Designing a minibinder against a plant Hsp70

The binder covered a largely charged patch of a heat shock 70 kDa protein (Hsp70) from the fabids. Along one target helix, Y8, V15 and V19 lay among acidic E11, D12 and E14 and basic K18 and K22. Nearby, D65 and R66 led into a loop bearing N67, L68, L69 and E71, followed by helical E74.

Target sequence: MVQEAERYKAEDEEVKKKVDAKNSLENLAYNMRNTVKDDKFAGKMNPSDKEKIEKAVDETIEWLDRNLLAEVEEFQDKLKELEGLCNPIISNMYQGSGADDIPNGAGYGKSSTGGAGPKIEEVD

The 68-residue binder met this surface with two helices.

Starting binder: QPSLDSLSESEFVEILLIFINIIRELKRRIKTASGDERRIYERLLRRVQRFGNAFFQRYLRFKRRQAQ

This is the structural model for those sequences.
């Protein structure tokens, strides 16, 4: 009974880790899709960079639709790949514009905005 | 229709792990296979992924209902 309960708990955790990894990738992809389509931020991005992000996001979403049961490492590798493309573009955009309003998306999943600029805290 | 809506969480997870393990094994065999054998494994993988993806979407709906 206890050993079987521990086995089922381990199995639940394996599926949960997979769901969490999928959700992290999916959230980044859709957040970036929304960011590049938002007129507020899209005007700050050159057309070539916008196209690169749109293509990468579309490819990621298509991959997700076909690979819901991929390994955690596959989701994490795709996440790193998408971040590696998006983060430099977002960083460049803010360096050129003086970073008054930082979108909550690529490259800022862990960022605190309390000292850096306009605050998400006011939404709270 | 089938009674997929009556599955417990542990039954969903059990079936998901069956799909996951089959996909993992097929990907392993594809790495070492060549020619017609590899094509057969690739076709099987796509079919298993299609069914497994549909089942996983059922599991996600179950989890959303459970969270309400």
């Amino acid at each position: 009974m206890v050993q079987e309960a521990e086995r089922y708990k381990a199995e639940d955790e394996e599926v949960k880790k997979k769901v969490d990894a999928k959700n992290s990738l999916e959230n980044l992809a859709y957040n970036m899709r929304n960011t590049v389509k938002d007129d507020k931020f899209a005007g700050k991005m050159n057309p070539s960079d916008k196209e690169k992000i749109e293509k990468a996001v579309d490819e990621t979403i298509e991959w997700l639709d076909r690979n819901l049961l991929a390994e955690v490492e596959e989701f994490q590798d795709k996440l790193k790949e998408l971040e590696g493309l998006c983060n430099p573009i977002i960083s460049n955009m803010y360096q050129g514009s003086g970073a008054d309003d930082i979108p909550n998306g690529a490259g800022y999943g862990k960022s605190s905005t309390g000292g850096a600029g306009p605050k998400i805290e006011e939404v709270d | 229709q089938p009674s997929l809506d009556s599955l417990s969480e542990s039954e969903f997870v059990e079936i998901l792990l069956i799909f996951i393990n089959i996909i993992r094994e097929l990907k392993r065999r594809i790495k070492t296979a060549s020619g017609d054998e590899r094509r057969i494994y690739e076709r099987l993988l796509r079919r298993v992924q299609r069914f497994g993806n549909a089942f996983f979407q059922r599991y996600l709906r179950f989890k959303r209902r459970q969270a309400q």

All structures and changes in binding described here came from computation, not experiment. Mutations always refer to the binder, and each variant was compared with the baseline, the best design up to that point.

1. K27Q replaced a lysine in the binder's first helix that formed a salt bridge with target E74. The variant underperformed badly in silico, and no reliable bound structure emerged. Glutamine can form hydrogen bonds but has no charge, so the lost attraction to E74 probably contributed.

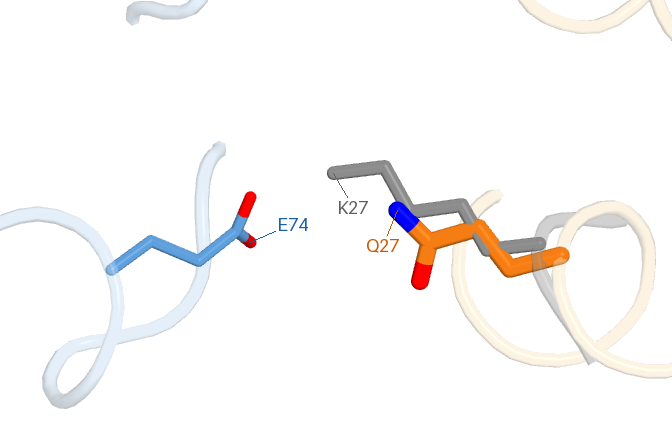
K27Q overlaid on the baseline pose near target E74, with the old side chain gray, the new one orange and target residues blue. Each close-up shows one of several predicted models, with close polar atoms joined by dashes; the discussion ignores those that don't recur across predictions.

2. L17A/K27R/L60F altered both helices. Binder L17 had rested against target E11, E14 and V15, K27 had paired with target E74, and L60 had touched target V19. Predicted affinity was far lower, and the binder's placement became uncertain. Arginine preserved the charge at 27, but that did not ensure a fit, and no single mutation could be blamed.

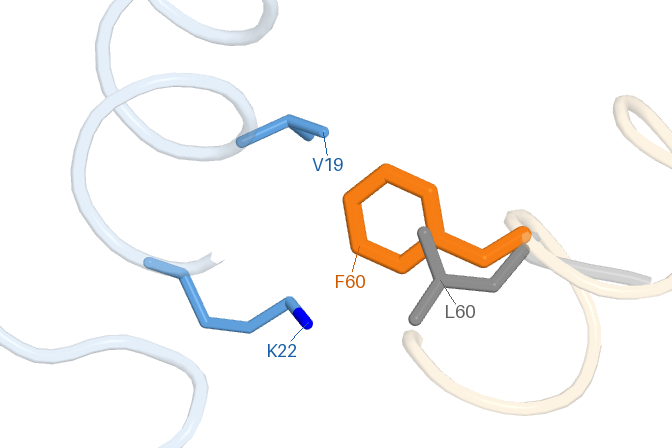
L60F overlaid on the baseline pose beside target V19 and K22.

3. S10A removed the hydroxyl from a first-helix serine with no stable target contact. Predicted binding was essentially unchanged. Alanine made no lasting contact either, so the starting design remained the baseline.

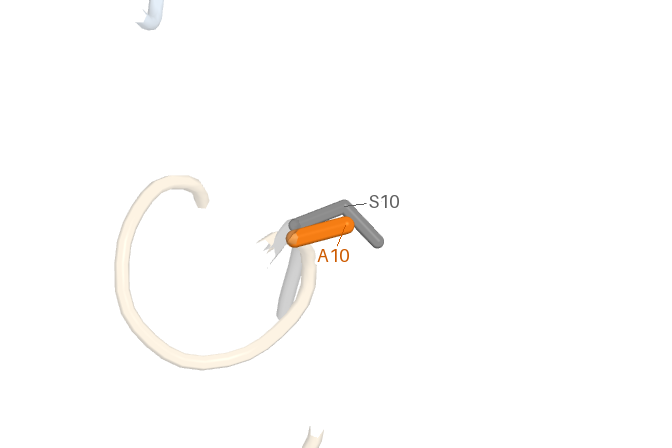
S10A, with no target residue near enough to show.

4. L60E put an acid in place of the second-helix leucine that lay against target V19. This variant was predicted to bind more tightly. The glutamate gave up that contact and formed a salt bridge with target K22, suggesting that a complementary charge was worth more here than a hydrophobic touch. L60E entered the baseline.

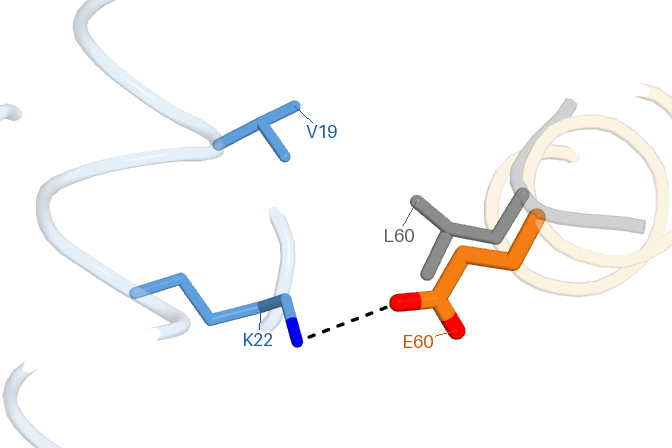
L60E with target V19 and K22.

5. In V13A/E14M/N53W, three positions changed. Binder V13 had contacted target E11, and binder E14 had grazed target Y8. N53, in the second helix, had leaned on target L68 and hydrogen-bonded to the backbone of target D65, R66 and L68. The modelled interface deteriorated severely, leaving no dependable pose. Losing those hydrogen bonds was a plausible cause, though this variant could not separate the three mutations.

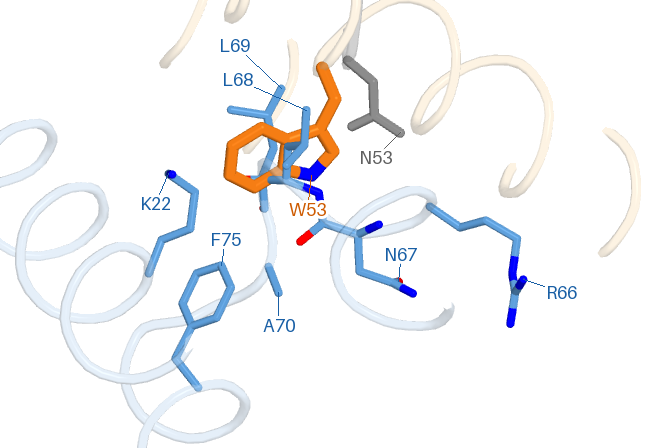
N53W overlaid on the baseline pose near target K22 and R66 through A70.

6. S10A was tried again, now alongside E60, with the serine still making no persistent target contact. The variant performed on a par with the baseline in silico and was not kept. Alanine also stayed clear of the target, so the hydroxyl appeared to matter little.

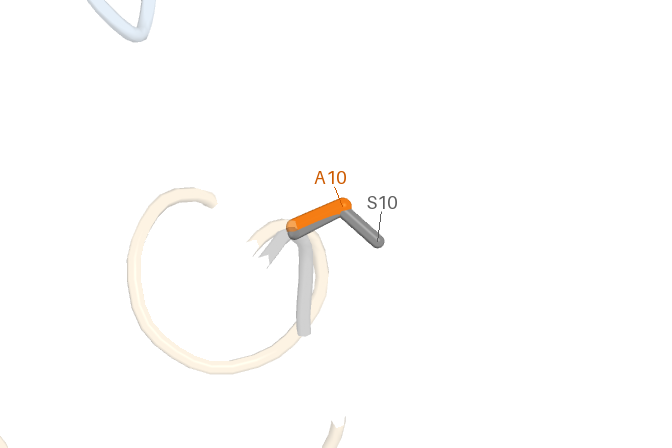
S10A, with no target residue within drawing distance.

7. N53W alone replaced the asparagine that bonded to the backbone of target D65, R66 and L68. It was predicted to destabilize the complex greatly, and the binder could not be placed with confidence. A small amide can both donate and accept hydrogen bonds close to a backbone, whereas a bulky indole probably could neither fit nor reproduce them. This mutation may have been enough to explain variant 5.

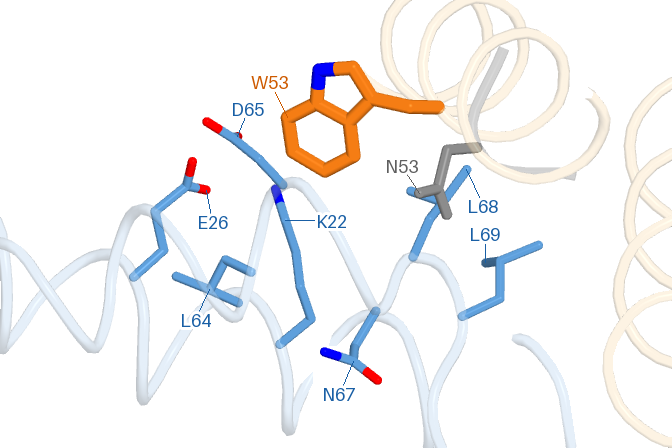
N53W among target residues including K22, D65, N67, L68 and L69.

8. L17A shortened the first-helix leucine that spanned target E11, E14 and V15. Predicted affinity stayed about level, and the baseline stood. Alanine retained only the E11 contact, while binder S10 and V13 came against target Y8 and binder E9 approached the like-charged target D12. The leucine seemed dispensable, which cast suspicion on the other mutations in variant 2.

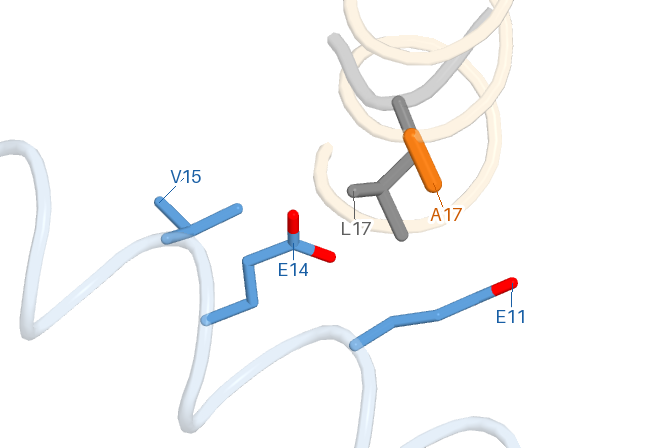
L17A facing target E11, E14 and V15.

9. V13A/F19M/Y59F changed binder residues that touched target E11, L69 and V15, respectively. The variant fell far short of the baseline in silico and yielded no trustworthy complex. Each substitution looked mild, but together they removed two methyl groups, an aromatic ring and a hydroxyl. Which loss mattered was unresolved.

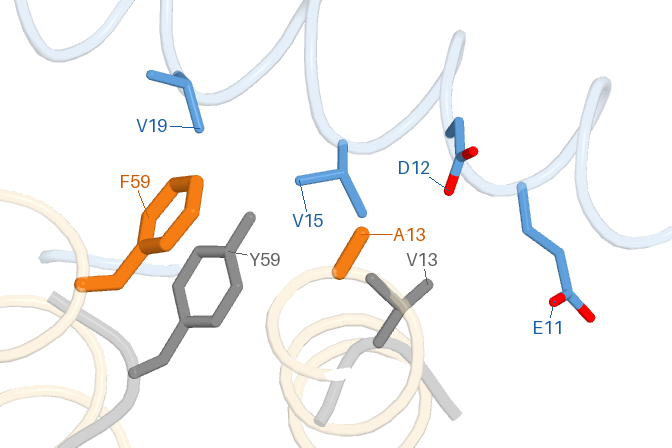
V13A and Y59F with target E11, D12, V15 and V19.

10. Q57R lengthened a second-helix residue that sat against target L68 and gave it a positive charge. The modelled interface improved. Arginine kept the L68 contact and added a hydrogen bond to the backbone of target D65. Its long stem probably let it cover the leucine while reaching a carbonyl at the end of the target helix. Q57R joined L60E in the baseline.

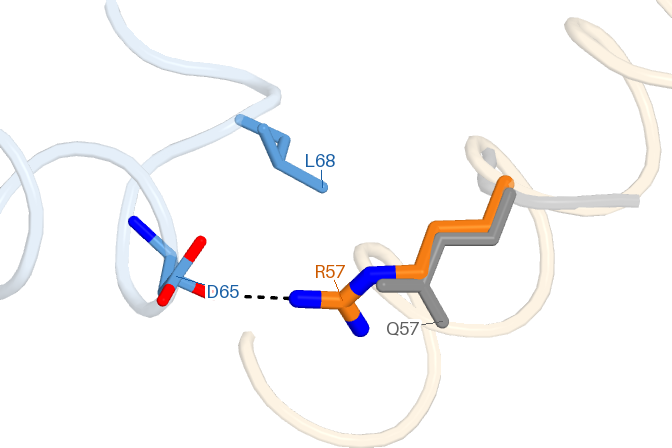
Q57R beside target D65 and L68.

11. N21R introduced arginine at a first-helix position that had no consistent target contact. Predicted affinity hardly moved. The arginine only brushed target E11, apparently too loosely to benefit from the opposite charge, and it was not adopted.

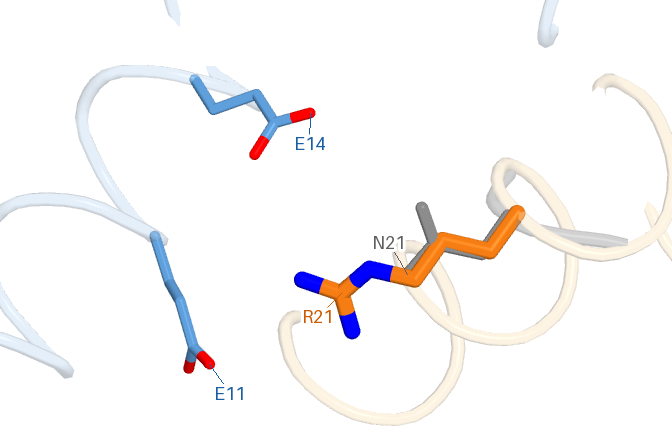
N21R near target E11 and E14.

12. F56L replaced the second-helix phenylalanine nestled among target V19, K22, L68 and L69. The variant was predicted to bind more weakly. Leucine kept the other contacts but no longer reached V19. Binder R57 also lost its bond to target D65 and moved near the like-charged target K22, although binder V13 gained contact with target D12 and V15. The larger ring probably filled this hollow better and helped position its neighbor.

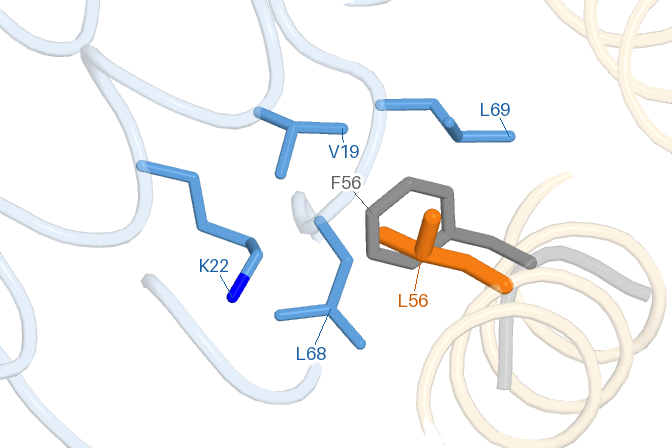
F56L amid target V19, K22, L68 and L69.

13. L16A/R57L/R64L changed a binder leucine that skimmed target V15 and L69, the arginine that engaged target D65 and L68, and an arginine with no stable target contact. Predicted affinity was much lower. A16 only grazed L69, L64 stayed off the target, and L57 touched L68 without bonding to D65. The glutamine once at 57 had also lacked that bond, so the size of the drop suggested further costs, perhaps from trimming L16.

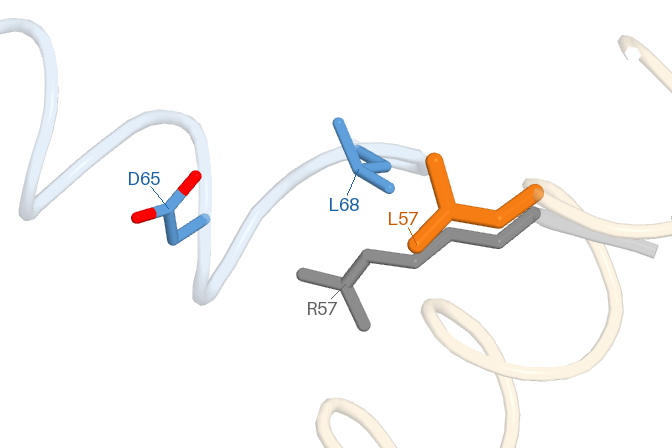
R57L next to target D65 and L68.

14. E14K reversed the charge of a first-helix residue in glancing contact with target Y8. The variant neither outperformed nor underperformed in silico. Lysine lay more fully against Y8 but formed no salt bridge, suggesting that charge mattered little at this edge. The baseline kept its glutamate.

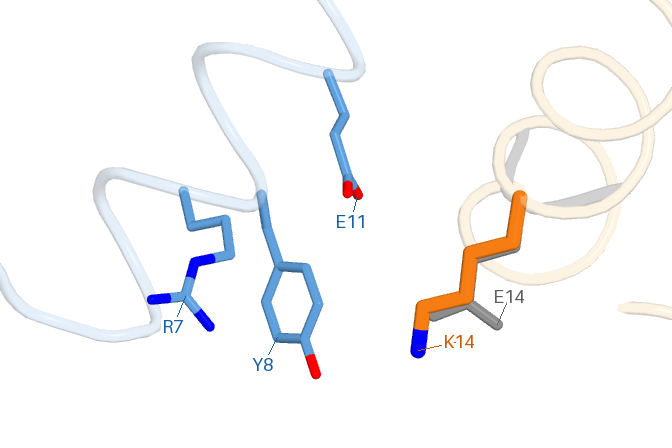
E14K with target R7, Y8 and E11.

15. E9D/L17M/N21R combined three first-helix mutations. Binder E9 and N21 had made no lasting target contacts, while L17 had touched target E11, E14 and V15. Together they were predicted to stabilize the complex, and all three were carried forward. R21 now formed a salt bridge with target E11, M17 lay against target E11 and E14, and D9 brushed target Y8. Binder S10 and V13 also reached Y8, and V13 met target D12. Since N21R alone had made little difference, the accompanying changes may have helped it engage, but no single mutation could claim the gain.

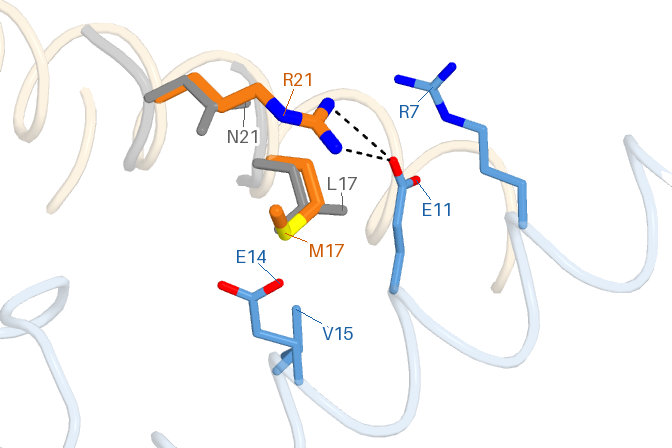
L17M and N21R with target R7, E11, E14 and V15.

16. Y59L exchanged the second-helix tyrosine resting on target V15 for leucine. The modelled interface deteriorated sharply. Leucine made no stable target contact, and although binder M17 picked up V15, binder V13 lost target Y8. The shorter side chain probably could not span the gap that tyrosine had bridged.

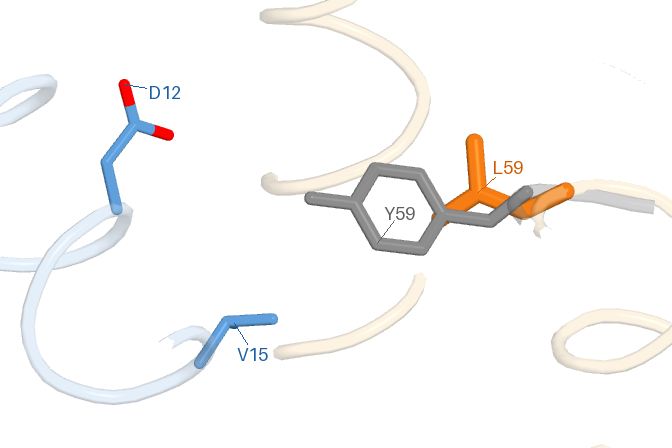
Y59L opposite target D12 and V15.

17. M17R/I20V/R24Q altered successive turns of the first helix. Binder M17 had contacted target E11 and E14, and I20 had contacted target K18 and L69. R24 had formed salt bridges with target E14 and E71, despite lying near the like-charged K18. The variant was predicted to bind far more weakly, with no well-defined pose. Removing those salt bridges was a reasonable suspect, though the other mutations could also have been responsible.

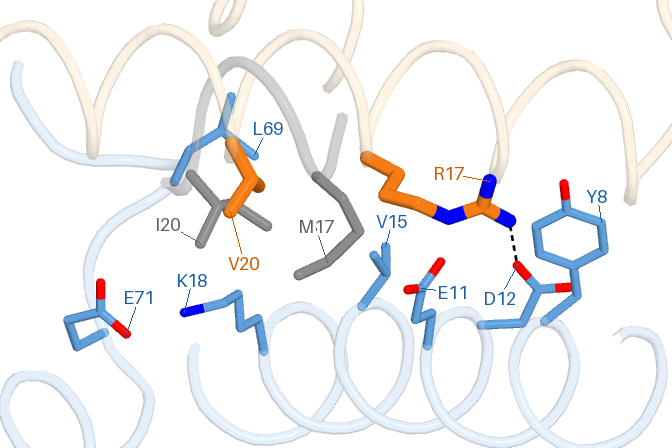
M17R and I20V with target residues including E11, V15, K18 and L69.

18. I20Y placed an aromatic ring where the binder's isoleucine met target K18 and L69. Predicted binding was much the same. Tyrosine kept both contacts, so the site seemed to accept extra bulk without rewarding it. Isoleucine stayed in the baseline.

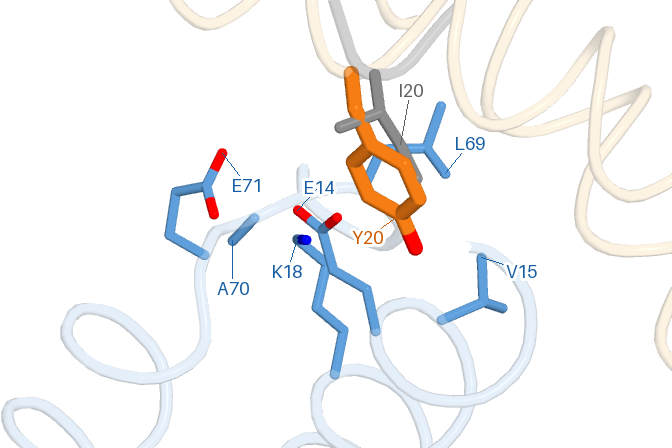
I20Y among target residues including K18, L69 and E71.

19. D9E/K27L/E60L changed the binder aspartate that grazed target Y8 and the residues forming salt bridges with target E74 and K22. The variant underperformed in silico. E9 and L27 made no stable target contacts, L60 returned to target V19, and binder F56 lost touch with K22. The missing salt bridges probably explained the decline, in keeping with variants 1 and 4. This complex still held a defined pose, however, so K27 was not indispensable for docking in every modelled background.

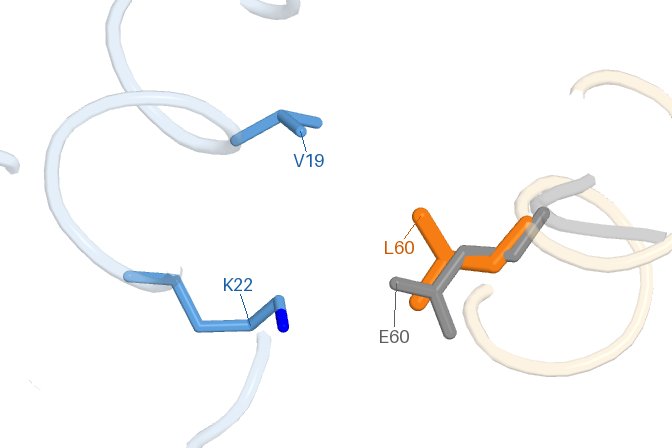
E60L with target V19 and K22.

The best design was variant 15, carrying E9D/L17M/N21R/Q57R/L60E. It far outperformed the starting binder in silico, and its interface was predicted with confidence.

Final binder: QPSLDSLSDSEFVEILMIFIRIIRELKRRIKTASGDERRIYERLLRRVQRFGNAFFRRYERFKRRQAQ

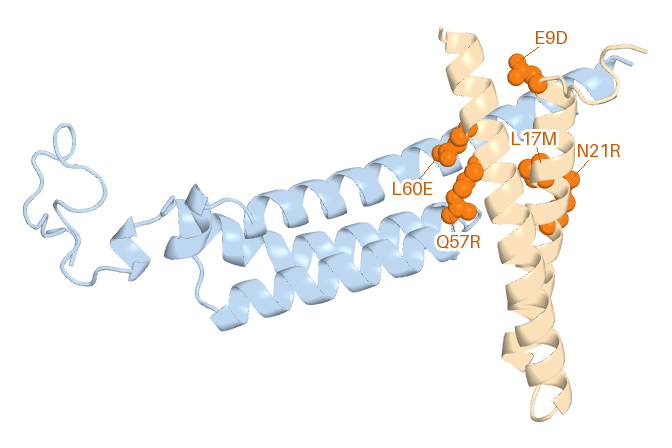
The whole final complex, with the target pale blue, the binder pale orange and side chains that differ from the start shown as orange spheres.

For this target, the predictions favor a second helix with a compact amide at 53 to bond to the backbone around the target loop, phenylalanine at 56 to fill the space between target V19 and L68, and tyrosine at 59 to reach target V15. They also favor arginine at 57, which bonded to the backbone of target D65, and glutamate at 60, opposite target K22.

On the first helix, they favor lysine at 27 facing target E74 and, as a set, D9, M17 and R21 along target Y8, E11 and E14. Binder R24 paired with target E14 and E71, and binder F19, I20 and I23 covered target L69. These look worth preserving, though only I20 was tested alone, and it tolerated tyrosine. Binder positions 10, 14 and 17 also accepted substitutions with little predicted effect. The changes to avoid, by these predictions, are a bulky ring at 53, leucine in place of the aromatics at 56 or 59, and neutral side chains at 27 or 60.